# Side-chain swaps in a nanobody designed against a PqqD family protein

The target was a PqqD family protein from an Anaerolineales bacterium.

Target sequence: MTSQLIPAPPAGVISRRLDNETILVSPDAGKIRVLNEVGSHIWQLINGQNNVAAIEAALTAHYNVAPEQVRQDVRAFLDDLTRRGLLEWQTVNTA

Starting nanobody, numbered sequentially along the chain: QVQLQESGGGLVQAGGSLRLSCAASGRTSSLRIVGWFRQAPGKEREFVAAIVLRNGFTYDADSVKGRFAISRDNAKNTVYLQMNSLKPEDTAVYYCAAVGPNRYDFSIDDLQYWGQGTQVTVSS

In silico complex, binder last:
């Protein structure tokens, strides 16, 4: 059994896509966060089924940017959302 | 540099309506999110409503949902809070607040600009 950490939207966080941006709302904290185009793309992949490596691979395939830069940017983005209460992490066993 | 000035507060009877205005001056093209907080006597300042200026997305706190509506007039650099069906518990000082160009988080801990506040008093 191999456990993986999977990022997922927290309960109670609302998201809305408008144009190339995504708006996240945390009602309890009265927080609104606007994600740019790249952040919106990452957020679309945060669905409880993609581990961090899968998110990194998808962005590397989509944007013509060095894989190491993608890894750094994705991990910084996920850490920031986690610190702000806009992301949770789930442990799932791979089959 | 941005300055925010609230207006439109006052005394109103329960069930009545008021429209608050938040006029922005200075480098207003840099603003991203504008909204309202309120503070009743003896209580913490709480979120009321906000609008994302670029795309018009609005969000209202549950306590005012369906009664208050935030809107904007970009030509006048002004954001409005229409307050309908007012209750005595809506009595508070209402503060306009905003974040600008390098900030995309609208929360009490991240706000760059605050107005001086306008008093709303709802009598029974």
């Amino acid at each position: 059994m191999t456990s993986q950490l999977i990022p997922a939207p927290p309960a109670g966080v609302i998201s809305r896509r408008l144009d190339n941006e995504t708006i996240l709302v945390s009602p309890d904290a009265g927080k609104i966060r606007v994600l740019n185009e790249v952040g919106s793309h990452i957020w679309q992949l945060i669905n409880g089924q993609n581990n961090v490596a899968a998110i990194e691979a998808a962005l590397t395939a989509h944007y013509n940017v060095a894989p190491e830069q993608v890894r750094q940017d994705v991990r910084a983005f996920l850490d920031d959302l986690t610190r702000r209460g806009l992301l949770e992490w789930q442990t799932v066993n791979t089959a | 540099q941005v300055q925010l000035q609230e207006s439109g507060g006052g005394l109103v009877q329960a069930g009545g309506s008021l429209r608050l205005s938040c006029a922005a001056s200075g480098r207003t093209s840099s603003l991203r999110i504008v909204g309202w907080f309120r503070q009743a006597p003896g209580k913490e300042r709480e979120f009321v409503a906000a609008i994302v200026l670029r795309n018009g997305f609005t969000y209202d706190a549950d306590s005012v949902k369906g009664r208050f509506a935030i809107s904007r007039d970009n030509a006048k650099n002004t954001v409005y809070l229409q307050m309908n069906s007012l209750k005595p518990e809506d009595t508070a000082v209402y503060y306009c607040a905003a974040v600008g160009p390098n900030r995309y988080d609208f929360s009490i801990d991240d706000l760059q600009y605050w107005g001086q506040g306008t008093q709303v008093t709802v009598s029974s």

All structures and binding effects described here were computed, and none has been checked by experiment.

## Variant 1: D105M

D105M weakened predicted binding to the target. Asp105, in the binder's CDR3, had formed salt bridges with target Arg33 and Arg84. Methionine still touched both and reached target Leu35 and Leu81, but it had no charge to pair with the arginines. The binder shifted, trading its backbone hydrogen bonds to target Ile32 and Val34 for bonds to Asn36. The added nonpolar contact apparently did not cover these losses.

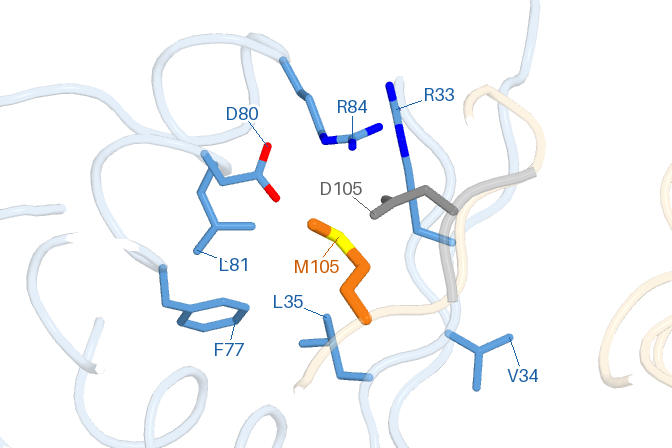
D105M near target Arg33, Leu35, Leu81 and Arg84, with the old binder overlaid on the new pose, the old side chain in gray, the new in orange and target residues in blue. Dashes in these pictures mark polar contacts in a single prediction; a bond that most other predictions lack is treated as absent in the text.

## Variant 2: I33M

Basically, I33M pushed predicted binding upward. The binder's Ile33, in CDR1, had only grazed target Ile32 and Val34, whereas methionine settled against both. Its longer, flexible side chain probably reached this nonpolar strand surface more easily than branched isoleucine could. This design became the baseline.

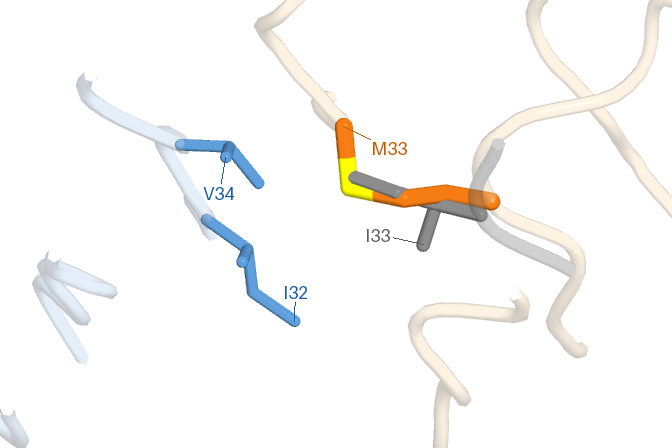
I33M beside target Ile32 and Val34.

## Variant 3: R54Q/F57W

Modeled binding after R54Q/F57W deteriorated sharply. In the baseline's CDR2, Arg54 formed a salt bridge with target Glu21, and Phe57 lay across target Arg16, Leu18, Ile23 and Val25. The variant could not be placed reliably on the target, leaving no new contacts to interpret. The lost charge, the larger ring or both could have been responsible.

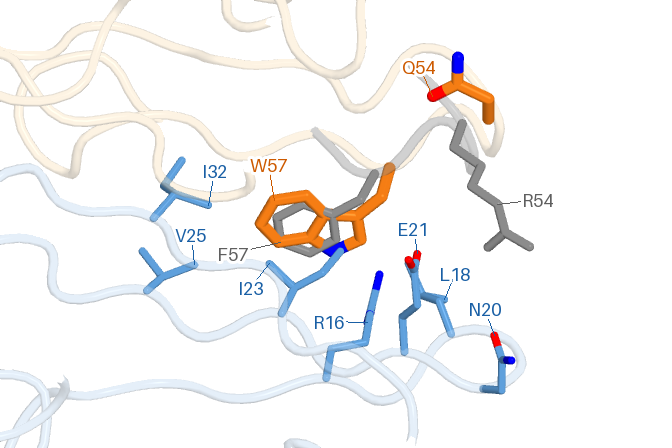
R54Q/F57W with target Arg16, Leu18, Glu21, Ile23 and Val25.

## Variant 4: V52T/Y104T

V52T/Y104T greatly weakened predicted binding. The binder's Val52, in CDR2, had rested against target Val34, while the more polar threonine only brushed Val34 and Ile23. In CDR3, Thr104 formed a hydrogen bond with target Arg33 but lacked the backbone bond that Tyr104 had made to Val34. Both swaps loosened contact with the same target strand, a plausible cause of the decline.

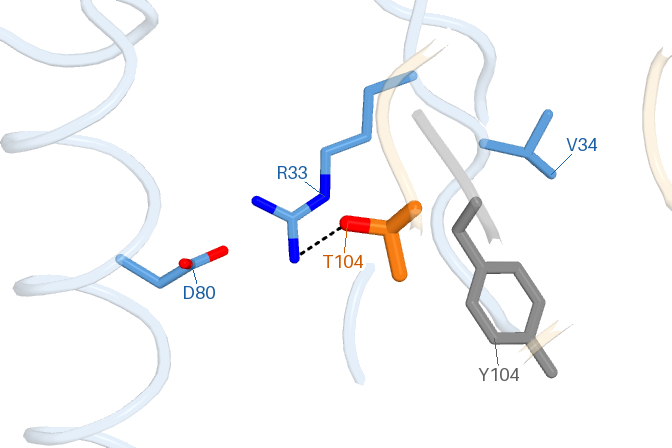
Y104T near target Arg33, Val34 and Asp80.

## Variant 5: R32Y/Y104I

R32Y/Y104I pushed predicted binding far downward. The binder's Arg32, in CDR1, had been at the fringe of target Glu21. Its replacement, tyrosine, leaned on target Val34, while binder Met33 lost contact with that valine. Ile104 touched target Arg33 but lacked the backbone hydrogen bond to Val34. The new side-chain contacts seemed a poor exchange, although neither swap was tested alone.

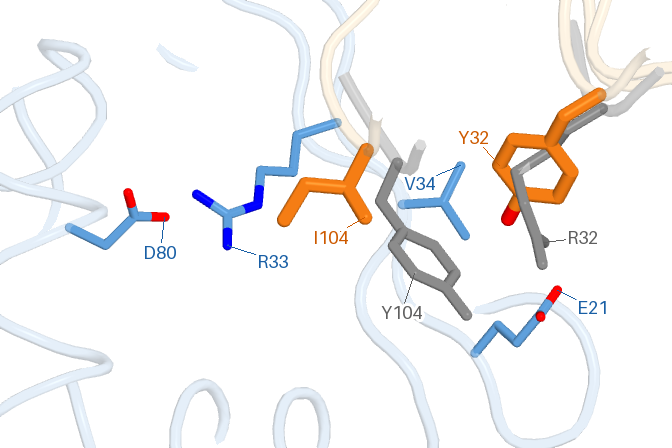
R32Y/Y104I with target Glu21, Arg33, Val34 and Asp80.

## Variant 6: F57L/Y104F

Computed binding after F57L/Y104F deteriorated severely, and no trustworthy complex emerged. Leucine offered less surface than the binder's Phe57 for covering the target patch around Leu18, Ile23 and Val25. Y104F removed only a hydroxyl from a residue that had bonded to the target through its backbone. Without new contacts to compare, the size of the loss remained unexplained.

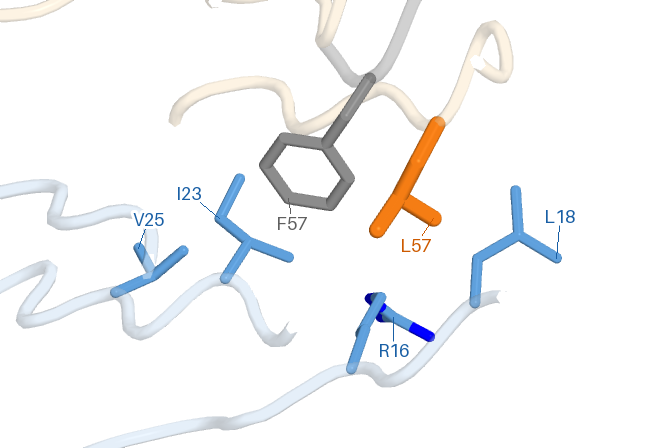
F57L near target Arg16, Leu18, Ile23 and Val25.

## Variant 7: F57V/Y59F

F57V/Y59F weakened predicted binding by a wide margin. The binder's Phe57 and Tyr59 had together covered a largely nonpolar stretch of the target, with Tyr59 against Ile14, Val25 and Pro27. The swaps shrank one side chain and took the hydroxyl from the other. Reduced coverage may have mattered, but the variant's placement was too uncertain to show it.

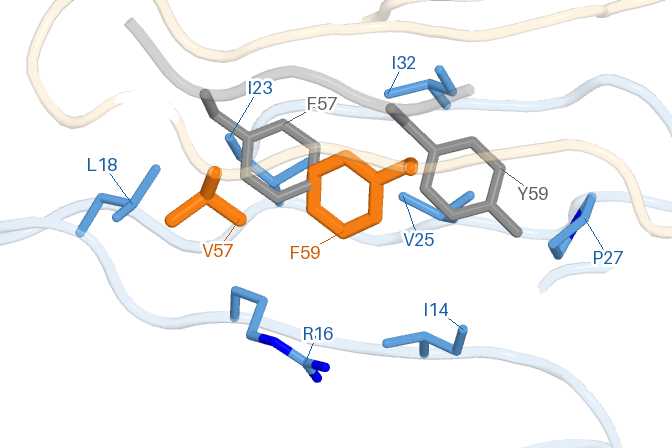
F57V/Y59F with target Ile14, Arg16, Leu18, Ile23, Val25 and Pro27.

## Variant 8: M33E

Basically, M33E pushed predicted binding steeply downward, leaving no dependable binding arrangement. The binder's Met33 had lain against target Ile32 and Val34. Glutamate has a similar reach, but burying its charge against those hydrocarbon side chains would cost it favorable contact with water. This single swap suggested that the position needed nonpolar character as well as length.

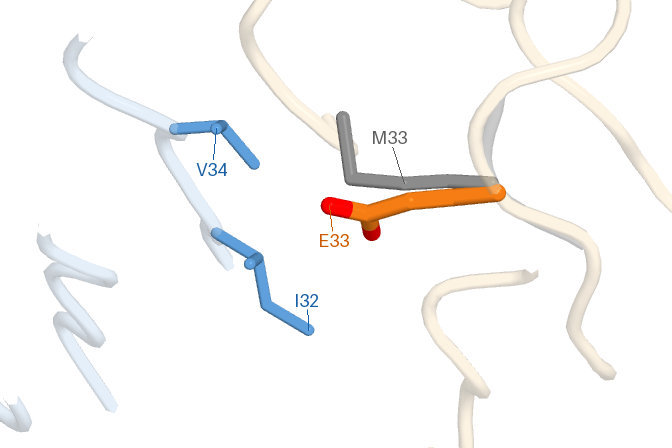
M33E beside target Ile32 and Val34, with the variant overlaid on the earlier design's pose.

## Variant 9: Y104F/D105S

Modeled binding after Y104F/D105S deteriorated greatly. The binder's Phe104 preserved the backbone hydrogen bond to target Val34. Ser105, however, offered only a hydrogen bond to target Arg84, where aspartate had paired with both Arg33 and Arg84. A new salt bridge between binder Arg32 and target Glu21 did not rescue the design. Losing the acid was the likelier cause, in keeping with D105M.

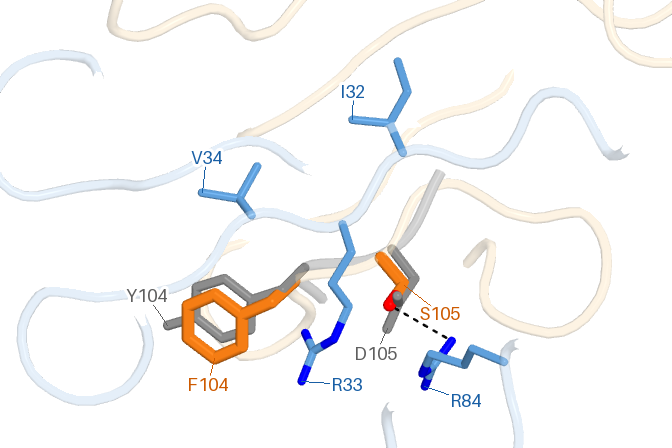
Y104F/D105S with target Ile32, Arg33, Val34 and Arg84.

## Variant 10: N55Y/S107G

N55Y/S107G strengthened predicted binding to the target. In CDR2, Asn55 had touched only target Leu18. Tyrosine spread over Leu18, Asp19 and Glu21 and formed a hydrogen bond with Glu21, its ring and hydroxyl suiting this mixed nonpolar and acidic surface. In CDR3, Gly107 gave up most of serine's contact with target Lys31. Binder Val52 also switched from target Val34 to Ile23. The tyrosine offered the more evident explanation, but the swaps arrived together, and both entered the baseline.

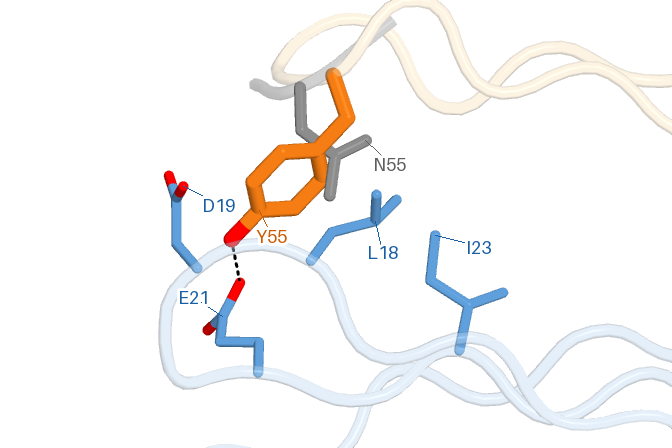
N55Y near target Leu18, Asp19, Glu21 and Ile23.

## Variant 11: Y104W/F106W

Y104W/F106W pushed predicted binding a long way downward. The binder's Tyr104 and Phe106 had formed backbone hydrogen bonds with target Val34 and Ile32, respectively. With tryptophans, the binder moved and those bonds slid along the target to Asn36 and Val34. Trp104 reached target Val38, Ile42, Asp73 and Phe77, but binder Phe57 lost Arg16 and Leu18. The bulky rings probably gained their contacts at the expense of the original alignment.

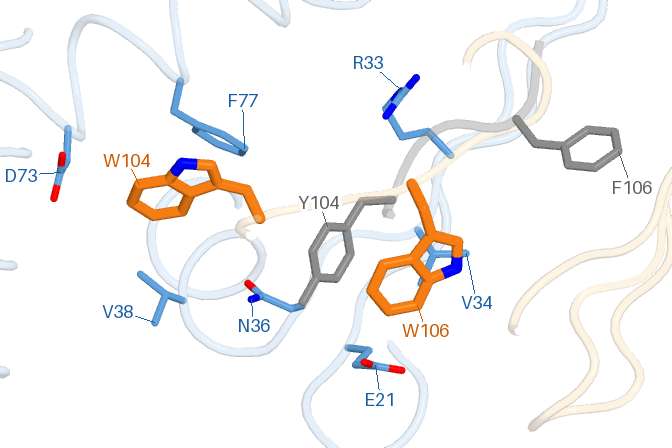
Y104W/F106W near target Glu21, Val34, Asn36, Val38, Asp73 and Phe77, with the old binder overlaid on the new pose.

## Variant 12: F57I/Y104E

Predicted binding after F57I/Y104E remained comparable. The binder's Ile57 kept only target Leu18 from the patch that phenylalanine had covered. Glu104 retained the backbone bond to target Val34 and added a salt bridge with Arg33, though it sat near the similarly charged Asp80. Binder Arg32 also paired with target Glu21. Gains and losses may have canceled, so an aromatic at position 57 was not indispensable in every setting. Neither swap was kept.

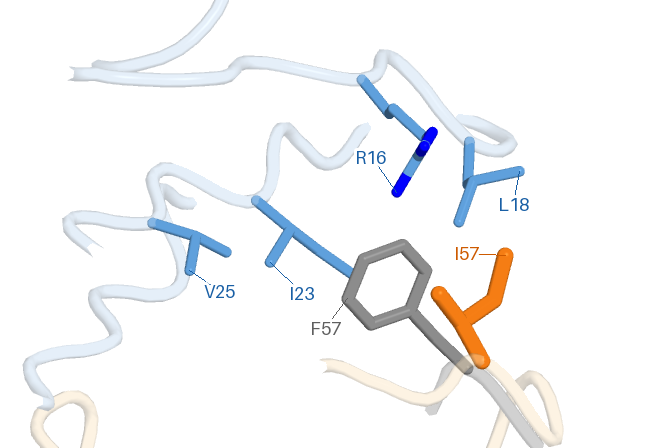
F57I near target Arg16, Leu18, Ile23 and Val25.

## Variant 13: Y55S/G107D

Y55S/G107D weakened predicted binding. The binder's Ser55 still touched target Leu18 but lost tyrosine's contacts with Asp19 and Glu21, including the hydrogen bond. Asp107 formed salt bridges with target Lys31 and Arg84, which glycine could not do, while binder Asp105 now lay near the target's acidic Asp80. The new charge pairs apparently failed to offset the missing ring and this possible repulsion.

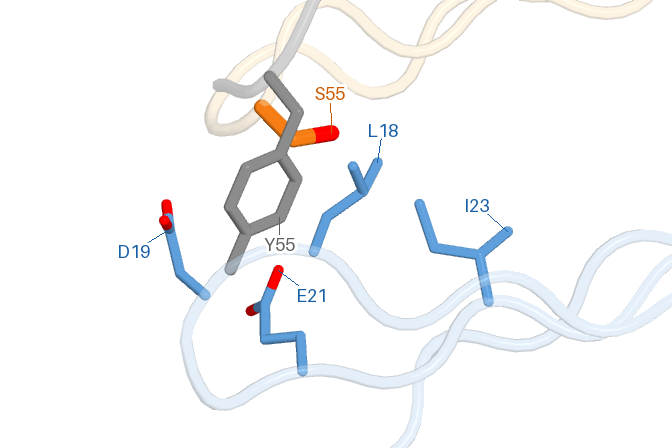
Y55S near target Leu18, Asp19, Glu21 and Ile23.

## Variant 14: Y55K

Basically, Y55K pushed predicted binding downward. The binder's Lys55 looked well matched, forming salt bridges with target Asp19 and Glu21 and a hydrogen bond to the backbone of Leu18. Yet this single swap showed that tyrosine was preferred. The contacts alone did not explain why, though exposed salt bridges often contribute little, and a rigid ring may have covered the surface better.

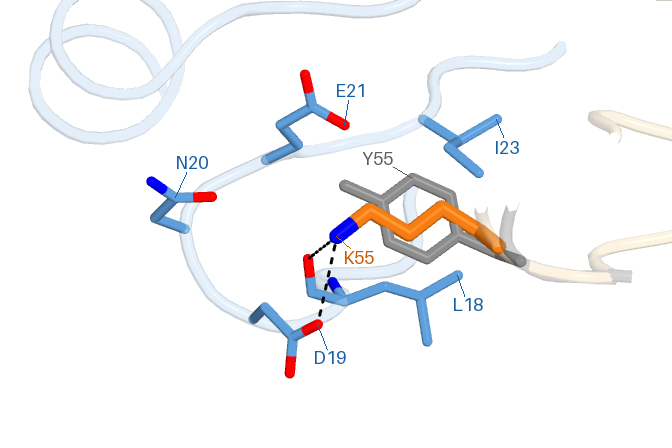
Y55K with target Leu18, Asp19, Asn20, Glu21 and Ile23.

## Variant 15: Y55I/Y104W

Computed binding after Y55I/Y104W deteriorated. The binder's Ile55 contacted target Leu18 and Ile23 but left Asp19 and Glu21, having no hydroxyl to offer them. Trp104 kept the backbone bond to target Val34 and also rested against that residue. With that bond intact, the loss of Tyr55 was the more plausible cause, though it was not isolated here.

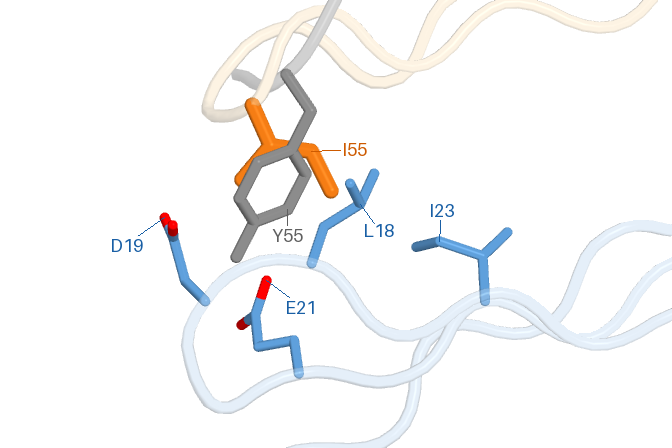
Y55I near target Leu18, Asp19, Glu21 and Ile23.

## Variant 16: Y55L/D110I

Y55L/D110I greatly weakened predicted binding. Like isoleucine, the binder's Leu55 touched target Leu18 and Ile23 and gave up the hydrogen bond to Glu21. In CDR3, Asp110 had formed a salt bridge with Arg84 on a target helix, whereas isoleucine found no lasting partner. The steeper decline than in variant 15 hinted that this acid mattered too.

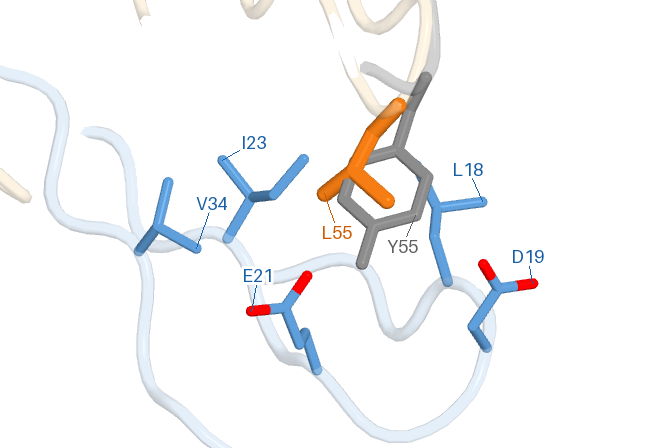
Y55L with target Leu18, Asp19, Glu21, Ile23 and Val34.

## Variant 17: M33Y/A50L

M33Y/A50L pushed predicted binding sharply downward. The binder's Tyr33 touched target Val34, as methionine had, and Leu50 in CDR2 pressed against target Ile32, which alanine had scarcely reached. But the binder changed position: its Phe57 lost target Val25, Tyr59 lost Pro27, and Asp105 fitted less closely against Arg84. Together, the larger side chains probably overfilled the center of the interface.

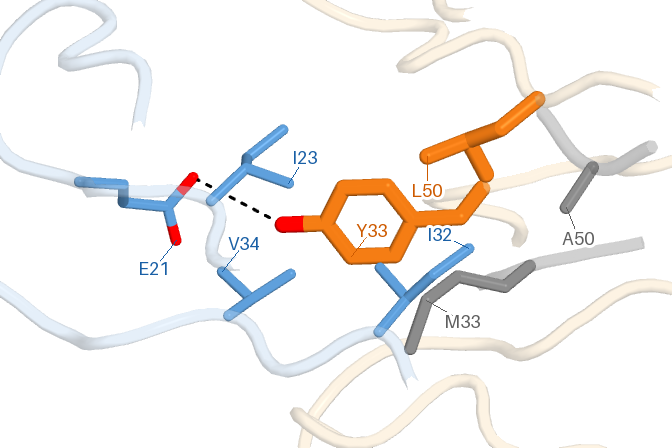
M33Y/A50L near target Glu21, Ile23, Ile32 and Val34.

## Variant 18: D105Q

Modeled binding after D105Q deteriorated. The binder's Gln105 stayed against target Arg33 and Arg84, but neutral hydrogen bonds replaced aspartate's salt bridges. Together with the methionine and serine variants, this suggested that the arginines favored a negative charge over mere contact or polarity.

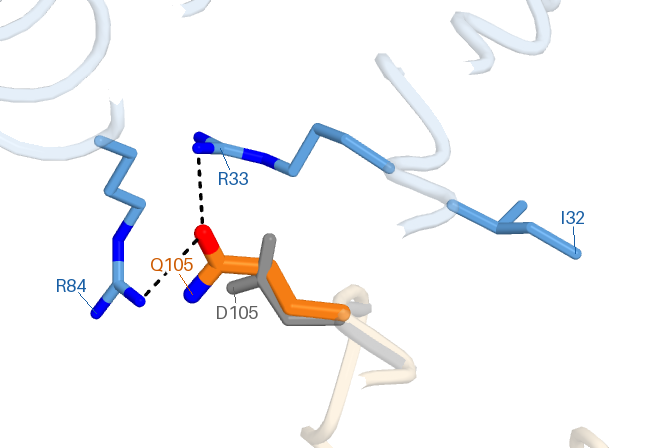
D105Q with target Ile32, Arg33 and Arg84.

## Variant 19: N102D/Y104V

N102D/Y104V strengthened predicted binding. Position 102 in the binder's CDR3 made no persistent target contact as either asparagine or aspartate. Val104 kept the backbone hydrogen bond to target Val34 and added contact with Arg33. Elsewhere, binder Arg32 paired with target Glu21, and binder Met33 regained target Ile32. Valine suits an extended backbone, but so do threonine and isoleucine, which had lost that bond in other pairings. Neither swap could take sole credit, and both were kept.

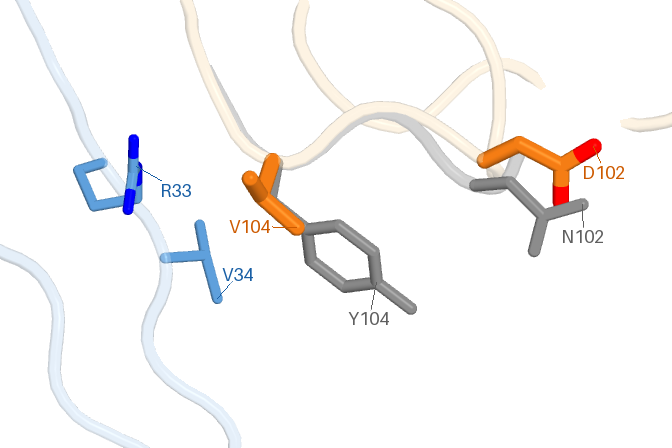
N102D/Y104V with target Arg33 and Val34.

## The resulting design

The best design was variant 19, which carried I33M, N55Y, N102D, Y104V and S107G. Its predicted binding was far better than that of the starting nanobody, and its interface was modeled with confidence.

Final sequence: QVQLQESGGGLVQAGGSLRLSCAASGRTSSLRMVGWFRQAPGKEREFVAAIVLRYGFTYDADSVKGRFAISRDNAKNTVYLQMNSLKPEDTAVYYCAAVGPDRVDFGIDDLQYWGQGTQVTVSS

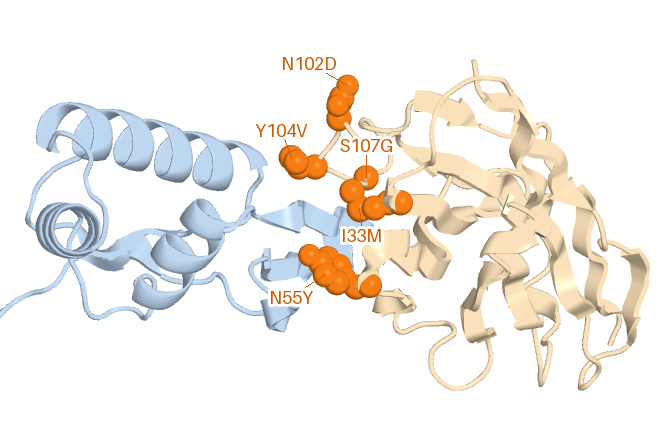
The final complex, with the target in pale blue, the binder in pale orange and side chains that differ from the start as orange spheres.

## What this target wants from a binder

The predictions favored a CDR3 whose backbone, at positions 104 and 106, paired with target Val34 and Ile32. Position 104 accommodated several side chains, and the best design had a compact valine there. Beside this pairing, the models favored aspartate at binder position 105, facing target Arg33 and Arg84. With less direct evidence, they also favored Asp110 opposite Arg84.

On the nonpolar face, the predictions favored flexible methionine at binder position 33, against target Ile32 and Val34. The best design also retained binder Val52, Phe57 and Tyr59 over the surface around target Ile23 and Val25, although these were only ever changed in pairs of swaps. At binder position 55, tyrosine did best, covering target Leu18 while forming a hydrogen bond with Glu21.

The models disfavored a negative charge at binder position 33, neutral residues at 105, and added bulk at 33 with 50 or at 104 with 106. Extra contacts, even salt bridges, did not reliably improve predicted binding, and every variant that shifted the binder on the target fared worse.